# Editing a nanobody against Cren7

The target is the chromatin protein Cren7 from Halobacteria.

Target sequence: MAVITYETPDGLAEIEVPPSEISYDGSRHHWKVKTDERNGREIHAYIPRERVFAVEVKGKRAGTQITRS

Starting nanobody, numbered sequentially along its chain: EVQLVESGGGLVQPGGSLRLSCAASGFTDDDDIWSWVRQAPGKGLEWIGRILLNGGTIYNPSLKSLVTISRDNSKNTLYLQMNSLRAEDTATYYCARRRRSGSGYRISTILDYDYWGQGTTVTVSS

Predicted complex (target, then binder):
Amino acid sequence: MAVITYETPDGLAEIEVPPSEISYDGSRHHWKVKTDERNGREIHAYIPRERVFAVEVKGKRAGTQITRS
Amino acid sequence: EVQLVESGGGLVQPGGSLRLSCAASGFTDDDDIWSWVRQAPGKGLEWIGRILLNGGTIYNPSLKSLVTISRDNSKNTLYLQMNSLRAEDTATYYCARRRRSGSGYRISTILDYDYWGQGTTVTVSS
Repeated sequence: MAVITYETPDGLAEIEVPPSEISYDGSRHHWKVKTDERNGREIHAYIPRERVFAVEVKGKRAGTQITRS
Repeated sequence: EVQLVESGGGLVQPGGSLRLSCAASGFTDDDDIWSWVRQAPGKGLEWIGRILLNGGTIYNPSLKSLVTISRDNSKNTLYLQMNSLRAEDTATYYCARRRRSGSGYRISTILDYDYWGQGTTVTVSS
């Protein structure tokens, strides 16, 4: 599982998704996170890198993490 | 049975420092989300920060200059070091822990936890 921790106007939030459902778009500087699916259409959140505190991914060994400072 | 026990609270003068401890027992997963949270009298919960899987930390931006979180895995203990304490830092300090989802999606606030300690009280007063 992957966890992204980020800020919103209402405070900090966390989303936990399968690692395949989160990716970083280097050209747009945001994280794309699948949050839902309806009628075969995926629903995504787009989180600017400036709002992200951490993205954590557990690998085959304990703790694999991609962190933004 | 799982348990979180905070300790190290007390009375401290303004400008002082204090280190709080959170001892965990009975938890079988070492990848739980493990955080410090506080509640000033008459106020809501305020997230302080948490340890990351790689041993790093993230903090509430408003508190980042005052706090340092660390973990001692051999003692199964999470620490909160507080410096330059002010009267507004008077609060009950809790550690809290959330199990990671095994599969599926979980959207939560930063304050959503499965387990809470009883808290330890810090009073900053002259």

Nothing here is measured: each effect on binding is inferred from a computed complex and how its interface scores.

## CDR3 and the edge of CDR1

With the starting nanobody as the reference, what does R98→F/I110→V in CDR3 do?

The pair scores below the reference and is dropped. Binder R98 forms a salt bridge with target E14, which phenylalanine cannot do, and valine shortens a side chain resting on target L12 and E14. The variant cannot be placed reliably, and either edit could be responsible.

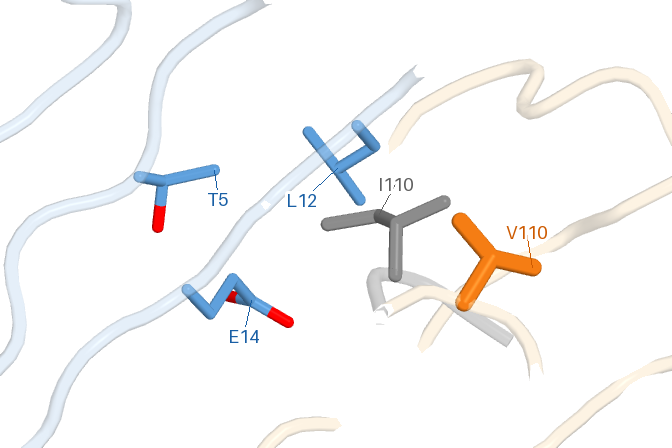
I110→V beside target T5, L12 and E14, with the old side chain gray, the new one orange and target residues blue. Only one of the repeated predictions is pictured each time, with dashes for its possible hydrogen bonds; only those that persist from model to model count as bonds in the text.

How does R98→Y/S103→P, also in CDR3, compare?

It gives a predicted loss. Tyrosine removes the charge facing target E14, while proline restricts the backbone where serine only grazes target M1. With the new binding geometry uncertain, both explanations remain open.

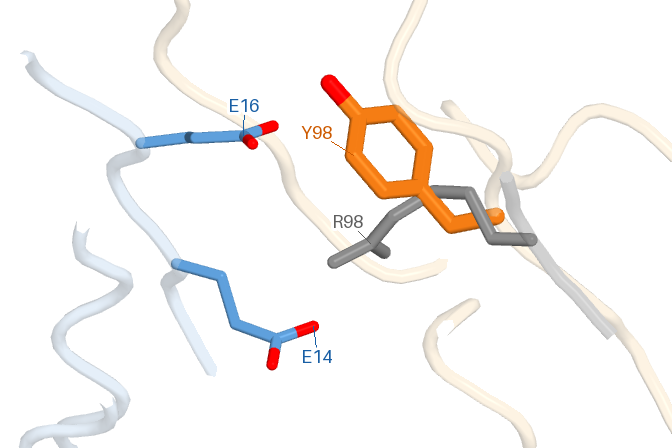
R98→Y near target E14 and E16.

What follows from D30→E in CDR1?

The predicted effect is neutral, so the reference stays. Neither acidic side chain holds a steady contact with Cren7. Binder R100 loses its packing against target V3 at no apparent cost.

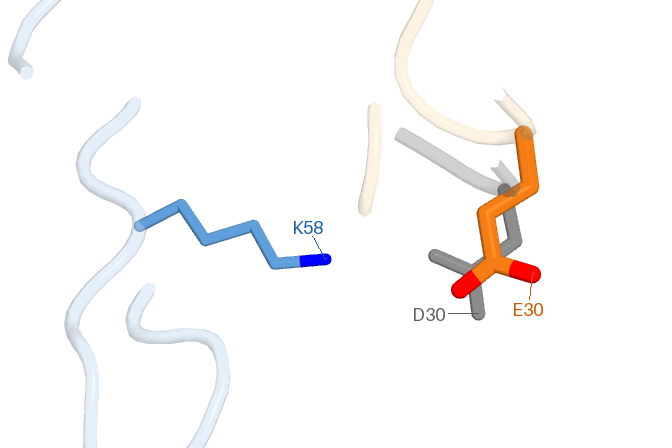
D30→E with target K58.

What about adding a methyl group to CDR3 through G104→A?

This step scores level with the reference and is not kept. Alanine rests on target P18, which glycine only brushes. Binder S101 gains a hydrogen bond to target E16 while binder R106 loses its backbone bond to it, so these and other shifts may cancel.

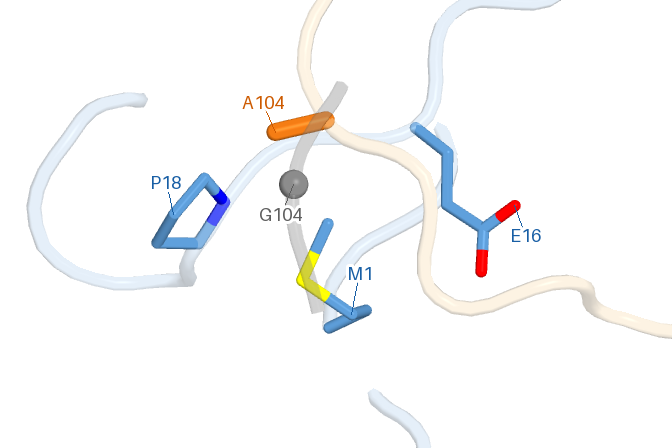
G104→A beside target M1, E16 and P18.

## The loops along the target's strands

How does L53→H in CDR2 fare?

It is predicted to diminish binding sharply. Binder L53 lies against target E56 and hydrogen-bonds to it through the backbone. A flat, polar ring may disturb that fit, though the variant yields no dependable structure to show it.

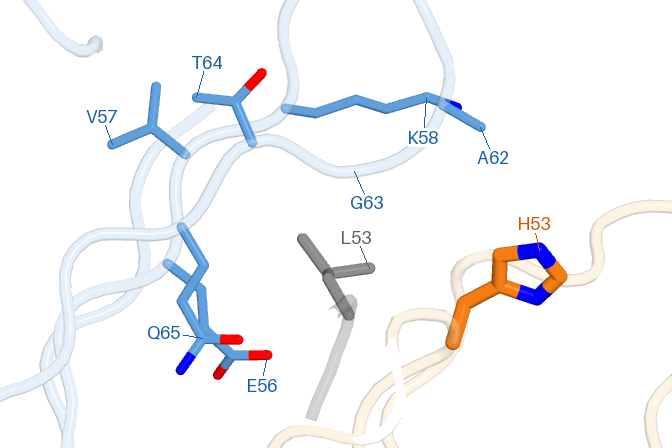
L53→H laid onto the reference pose, near target E56, V57, K58 and Q65.

What happens when S101→Y/I110→Y puts two tyrosines into CDR3?

Predicted binding hardly moves, and neither is retained. Binder Y101 keeps serine's packing and backbone hydrogen bond with target E16. Binder Y110 stays on target L12, gains a backbone bond to it, and trades target E14 for G11. Both sites appear to have room for a ring.

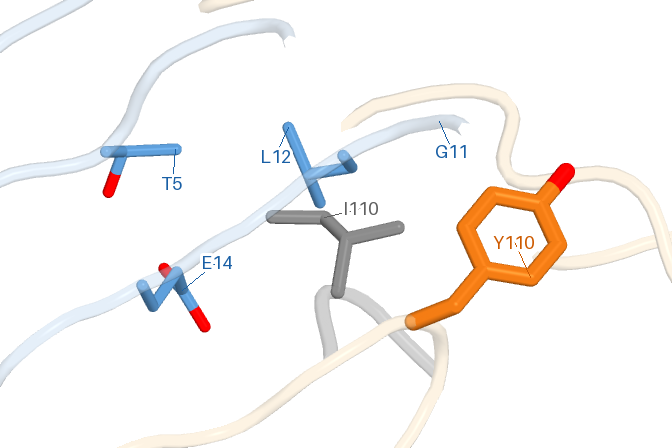
I110→Y beside target G11, L12 and E14.

What is the effect of I107→M in CDR3?

It scores about the same, leaving the reference in place. Isoleucine touches target I15 and T35, whereas methionine keeps only I15. A hydrophobic contact with I15 may be enough here.

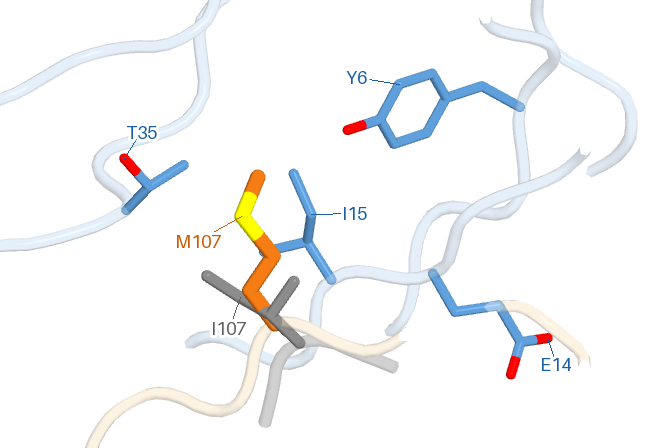
I107→M near target I15 and T35.

How does D31→I/L52→I, spanning CDR1 and CDR2, turn out?

The predicted loss is large. Binder D31 pairs with target K58 in a salt bridge that isoleucine cannot make. At binder position 52, branching moves closer to the backbone and may spoil the fit against target A54 and E56. The complex is uncertain, and neither edit is isolated.

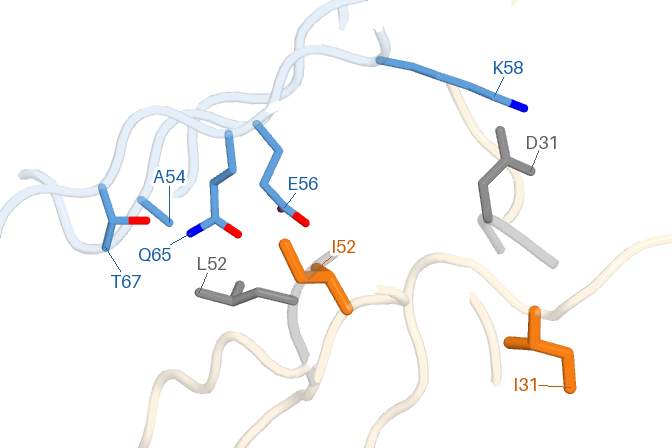
L52→I/D31→I laid onto the reference pose, with target A54, E56 and K58.

What comes of I33→F/I110→L, in CDR1 and CDR3?

The pair scores above the reference and replaces it. Binder I33 barely reaches target V3 and E14, but phenylalanine covers both, along with E16. Binder L110 keeps target L12 and releases E14, while binder R98 gains a salt bridge to target E16. The ring plausibly fills spare room, although this step alone cannot divide the credit.

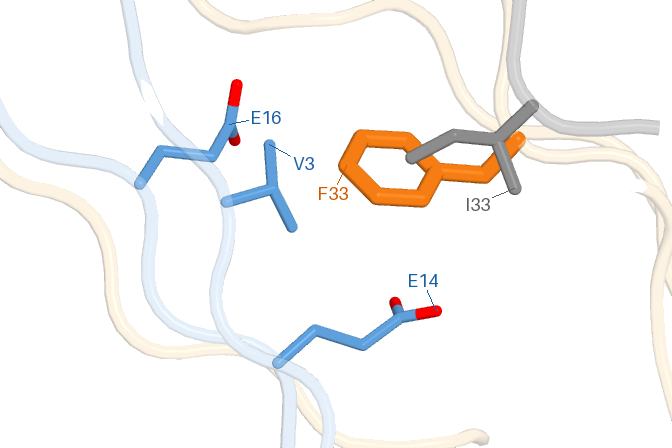
I33→F beside target V3, E14 and E16.

## The CDR2 rim

On this new reference, what does N54→L/G104→S do?

It is expected to make little difference and is set aside. Binder N54 has no stable partner in this reference, whereas leucine lies along target G63, T64 and Q65. In CDR3, serine only skims the target, as glycine does. Losses elsewhere, including binder Y113's hydrogen bond to target E14, may offset the added packing.

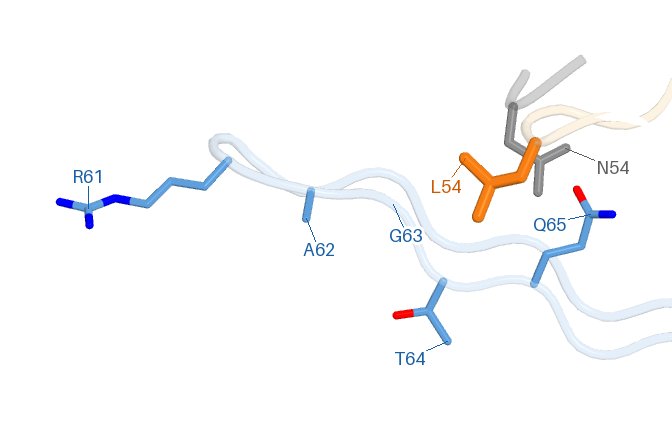
N54→L near target G63, T64 and Q65.

And N54→V alone?

The predicted effect is negative. Valine touches only target G63, while binder F33 and R98 lose contact with target E16. Binder R100 gains a salt bridge to E16 but also approaches the like charge of target K58. These wider shifts may outweigh valine's small contribution.

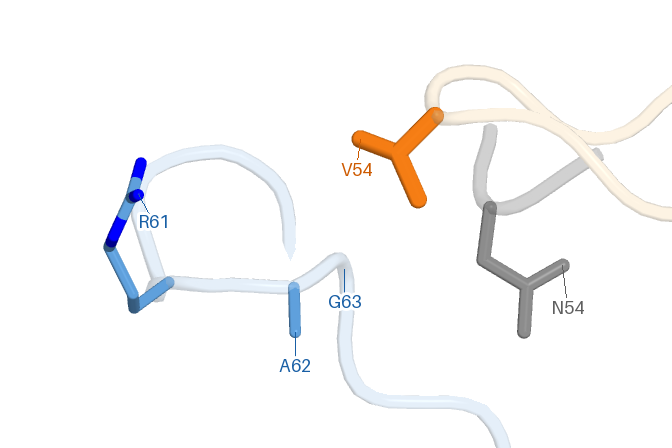
N54→V near target R61, A62 and G63.

## Around the target's glutamates

What does R98→Y do without an accompanying edit?

It scores far below the reference. Here binder R98 bridges to both target E14 and E16, and the tyrosine variant has no trustworthy placement. Lost charge, an ill-fitting ring or both could be the cause.

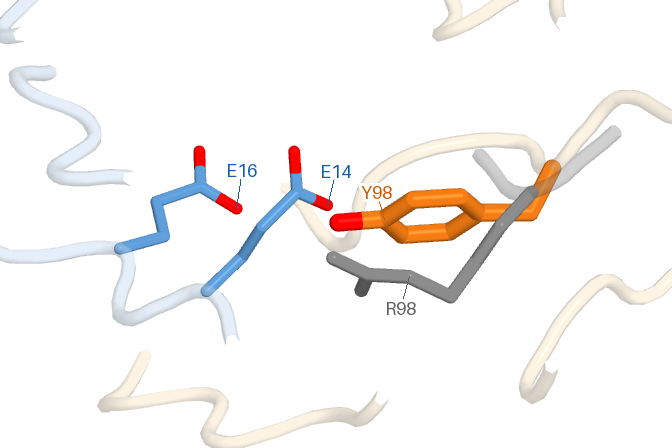
R98→Y with target E14 and E16.

How does CDR3 respond to S108→G/L110→R?

The pair is expected to hurt binding badly. Binder S108 bonds backbone to backbone with target E14, and glycine may loosen that stretch. Arginine puts a charge where binder L110 meets the nonpolar target L12. Both ideas are tentative, since the complex is not confidently modelled.

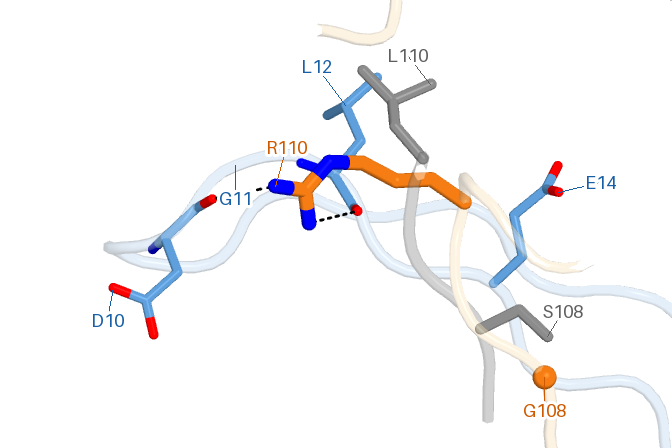
L110→R/S108→G near target D10, L12 and E14.

What about R98→H/Y113→H in the same loop?

The result is a large predicted loss, with no reliable geometry. Histidine is shorter than arginine and mostly uncharged, so it is unlikely to preserve the salt bridges to target E14 and E16. Binder Y113's packing and hydrogen bond with E14 are also at risk.

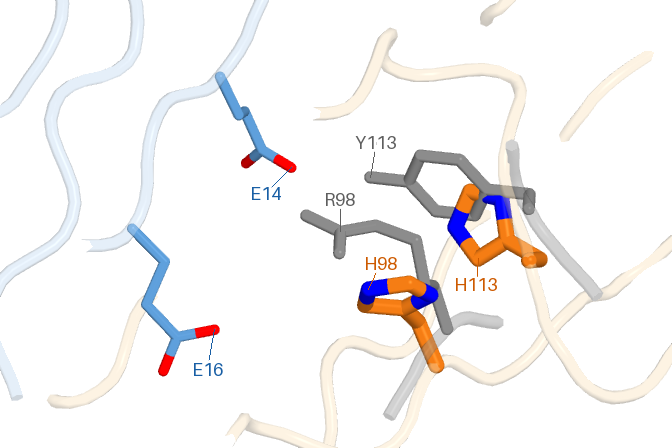
R98→H/Y113→H beside target E14 and E16.

What happens when F33→H exchanges one CDR1 ring for another?

It scores below the reference. Phenylalanine's packing on target V3, E14 and E16 shrinks to a faint touch on V3 and E14, and binder R98 loses its bridge to E16. Since isoleucine also falls short of this surface, a large nonpolar ring seems to suit it.

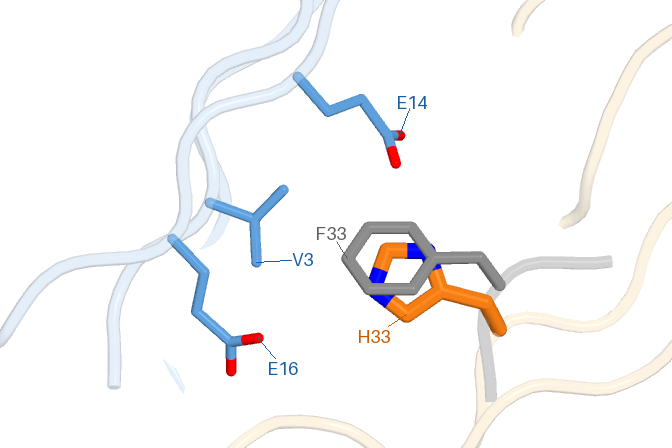
F33→H beside target V3, E14 and E16.

How does R50→S/N54→Y in CDR2 perform?

It is predicted to diminish binding. Binder R50 hydrogen-bonds to target T5 and bridges target E14 and E56, and serine lacks both the reach and the charge. Tyrosine adds bulk where asparagine has no steady contact. The pose is uncertain, and either edit may contribute.

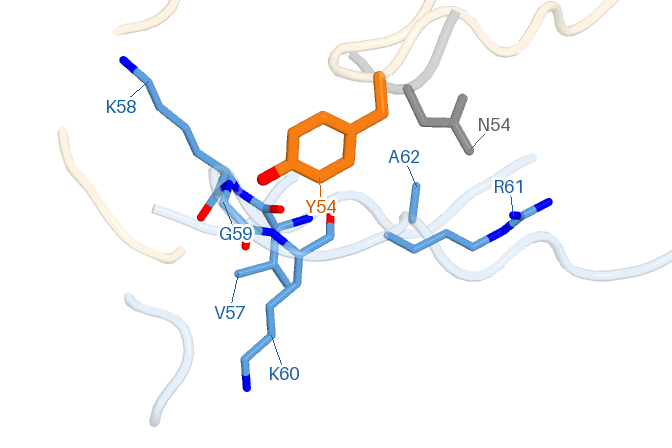
N54→Y laid onto the reference pose, near target V57 through A62.

## CDR3 and the target's N-terminal strands

What does S101→L do?

It brings a predicted gain and becomes the reference. Leucine gives up serine's side-chain hydrogen bond to target E16, keeps the backbone one, and settles against target M1 and E16. Binder R106 also gains a salt bridge to E16. Covering methionine and the carbon stem of glutamate may be worth more than the hydroxyl.

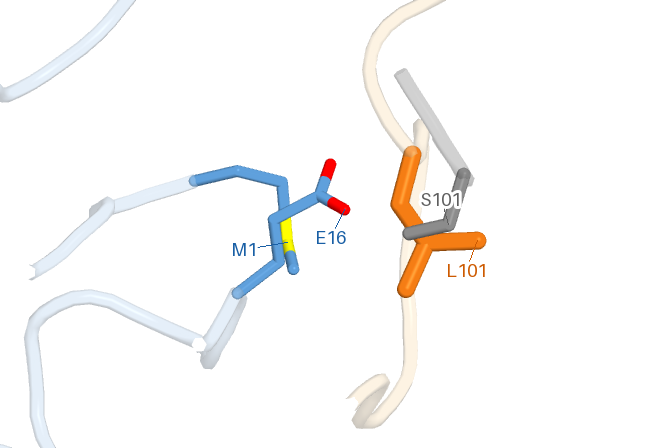
S101→L beside target M1 and E16.

What if L110→I restores the starting residue?

The predicted effect is negligible, so leucine stays. Isoleucine only brushes target L12, and binder R98 loses its bridges to target E14 and E16. The contacts do not explain why this costs so little.

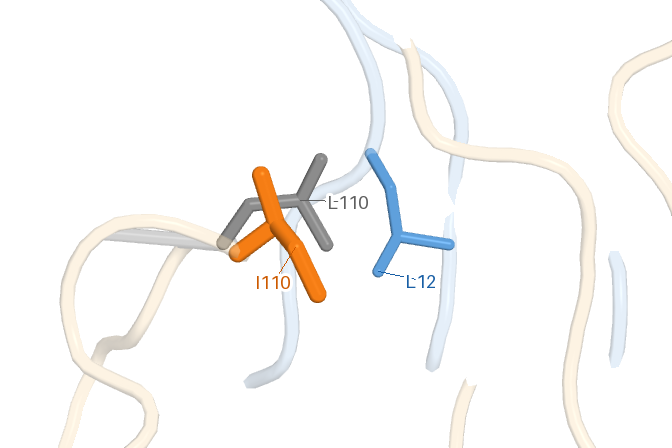
L110→I with target L12.

How does the neighboring pair T109→N/L110→I compare?

It is predicted to boost binding and is carried forward. Binder I110 now lies against target L12 and E14 and bonds backbone to backbone with L12, although binder R98 loses its bridge to E14. Binder N109 merely grazes target L12 and A13, much as threonine grazes L12. Because L110→I alone is neutral, asparagine appears to matter in this pairing, perhaps by adjusting the backbone.

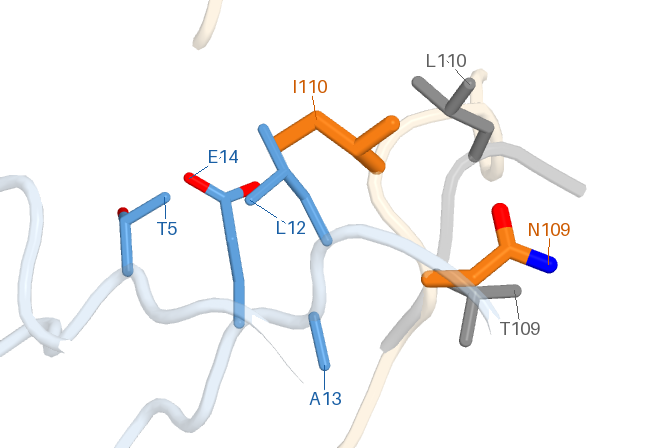
L110→I/T109→N near target L12, A13 and E14.

## The interface as a whole

The best design scores far above the start. It carries I33→F/S101→L/T109→N, with position 110 back at isoleucine.

Its sequence: EVQLVESGGGLVQPGGSLRLSCAASGFTDDDDFWSWVRQAPGKGLEWIGRILLNGGTIYNPSLKSLVTISRDNSKNTLYLQMNSLRAEDTATYYCARRRRLGSGYRISNILDYDYWGQGTTVTVSS

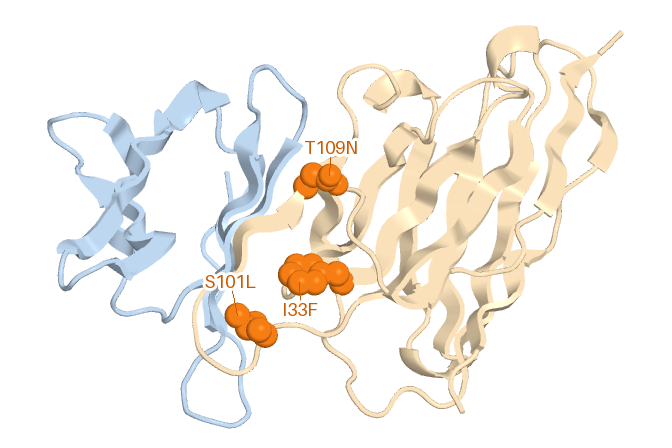
The final complex, with Cren7 pale blue, the nanobody pale orange and side chains that differ from the start as orange spheres.

The predictions favor a CDR3 that runs along the target's L12 to E16 strand, with backbone hydrogen bonds from binder R106, S108 and I110. Hydrophobic side chains flank it: binder F33 over target V3 and E16, L101 against target M1, Y105 around target P18, and I107 on target I15. Binder position 110 accepts several sizeable hydrophobic residues against target L12, and does best as isoleucine beside N109.

They also favor complementary charges, with binder R50, R100 and R106 facing the target's glutamates and binder D31 facing target K58. Binder R98 is worth keeping because every variant replacing it scores lower, though its salt bridges fade in the best design and cannot be the whole explanation. In CDR2, L52 and L53 supply packing around target E56.

The single edits to avoid are histidine at binder position 33 or 53, valine at 54 and tyrosine at 98. Removing the charge at 31 or 50, or placing isoleucine at 52, glycine at 108 or arginine at 110, is suspect too, but that evidence comes only from paired edits.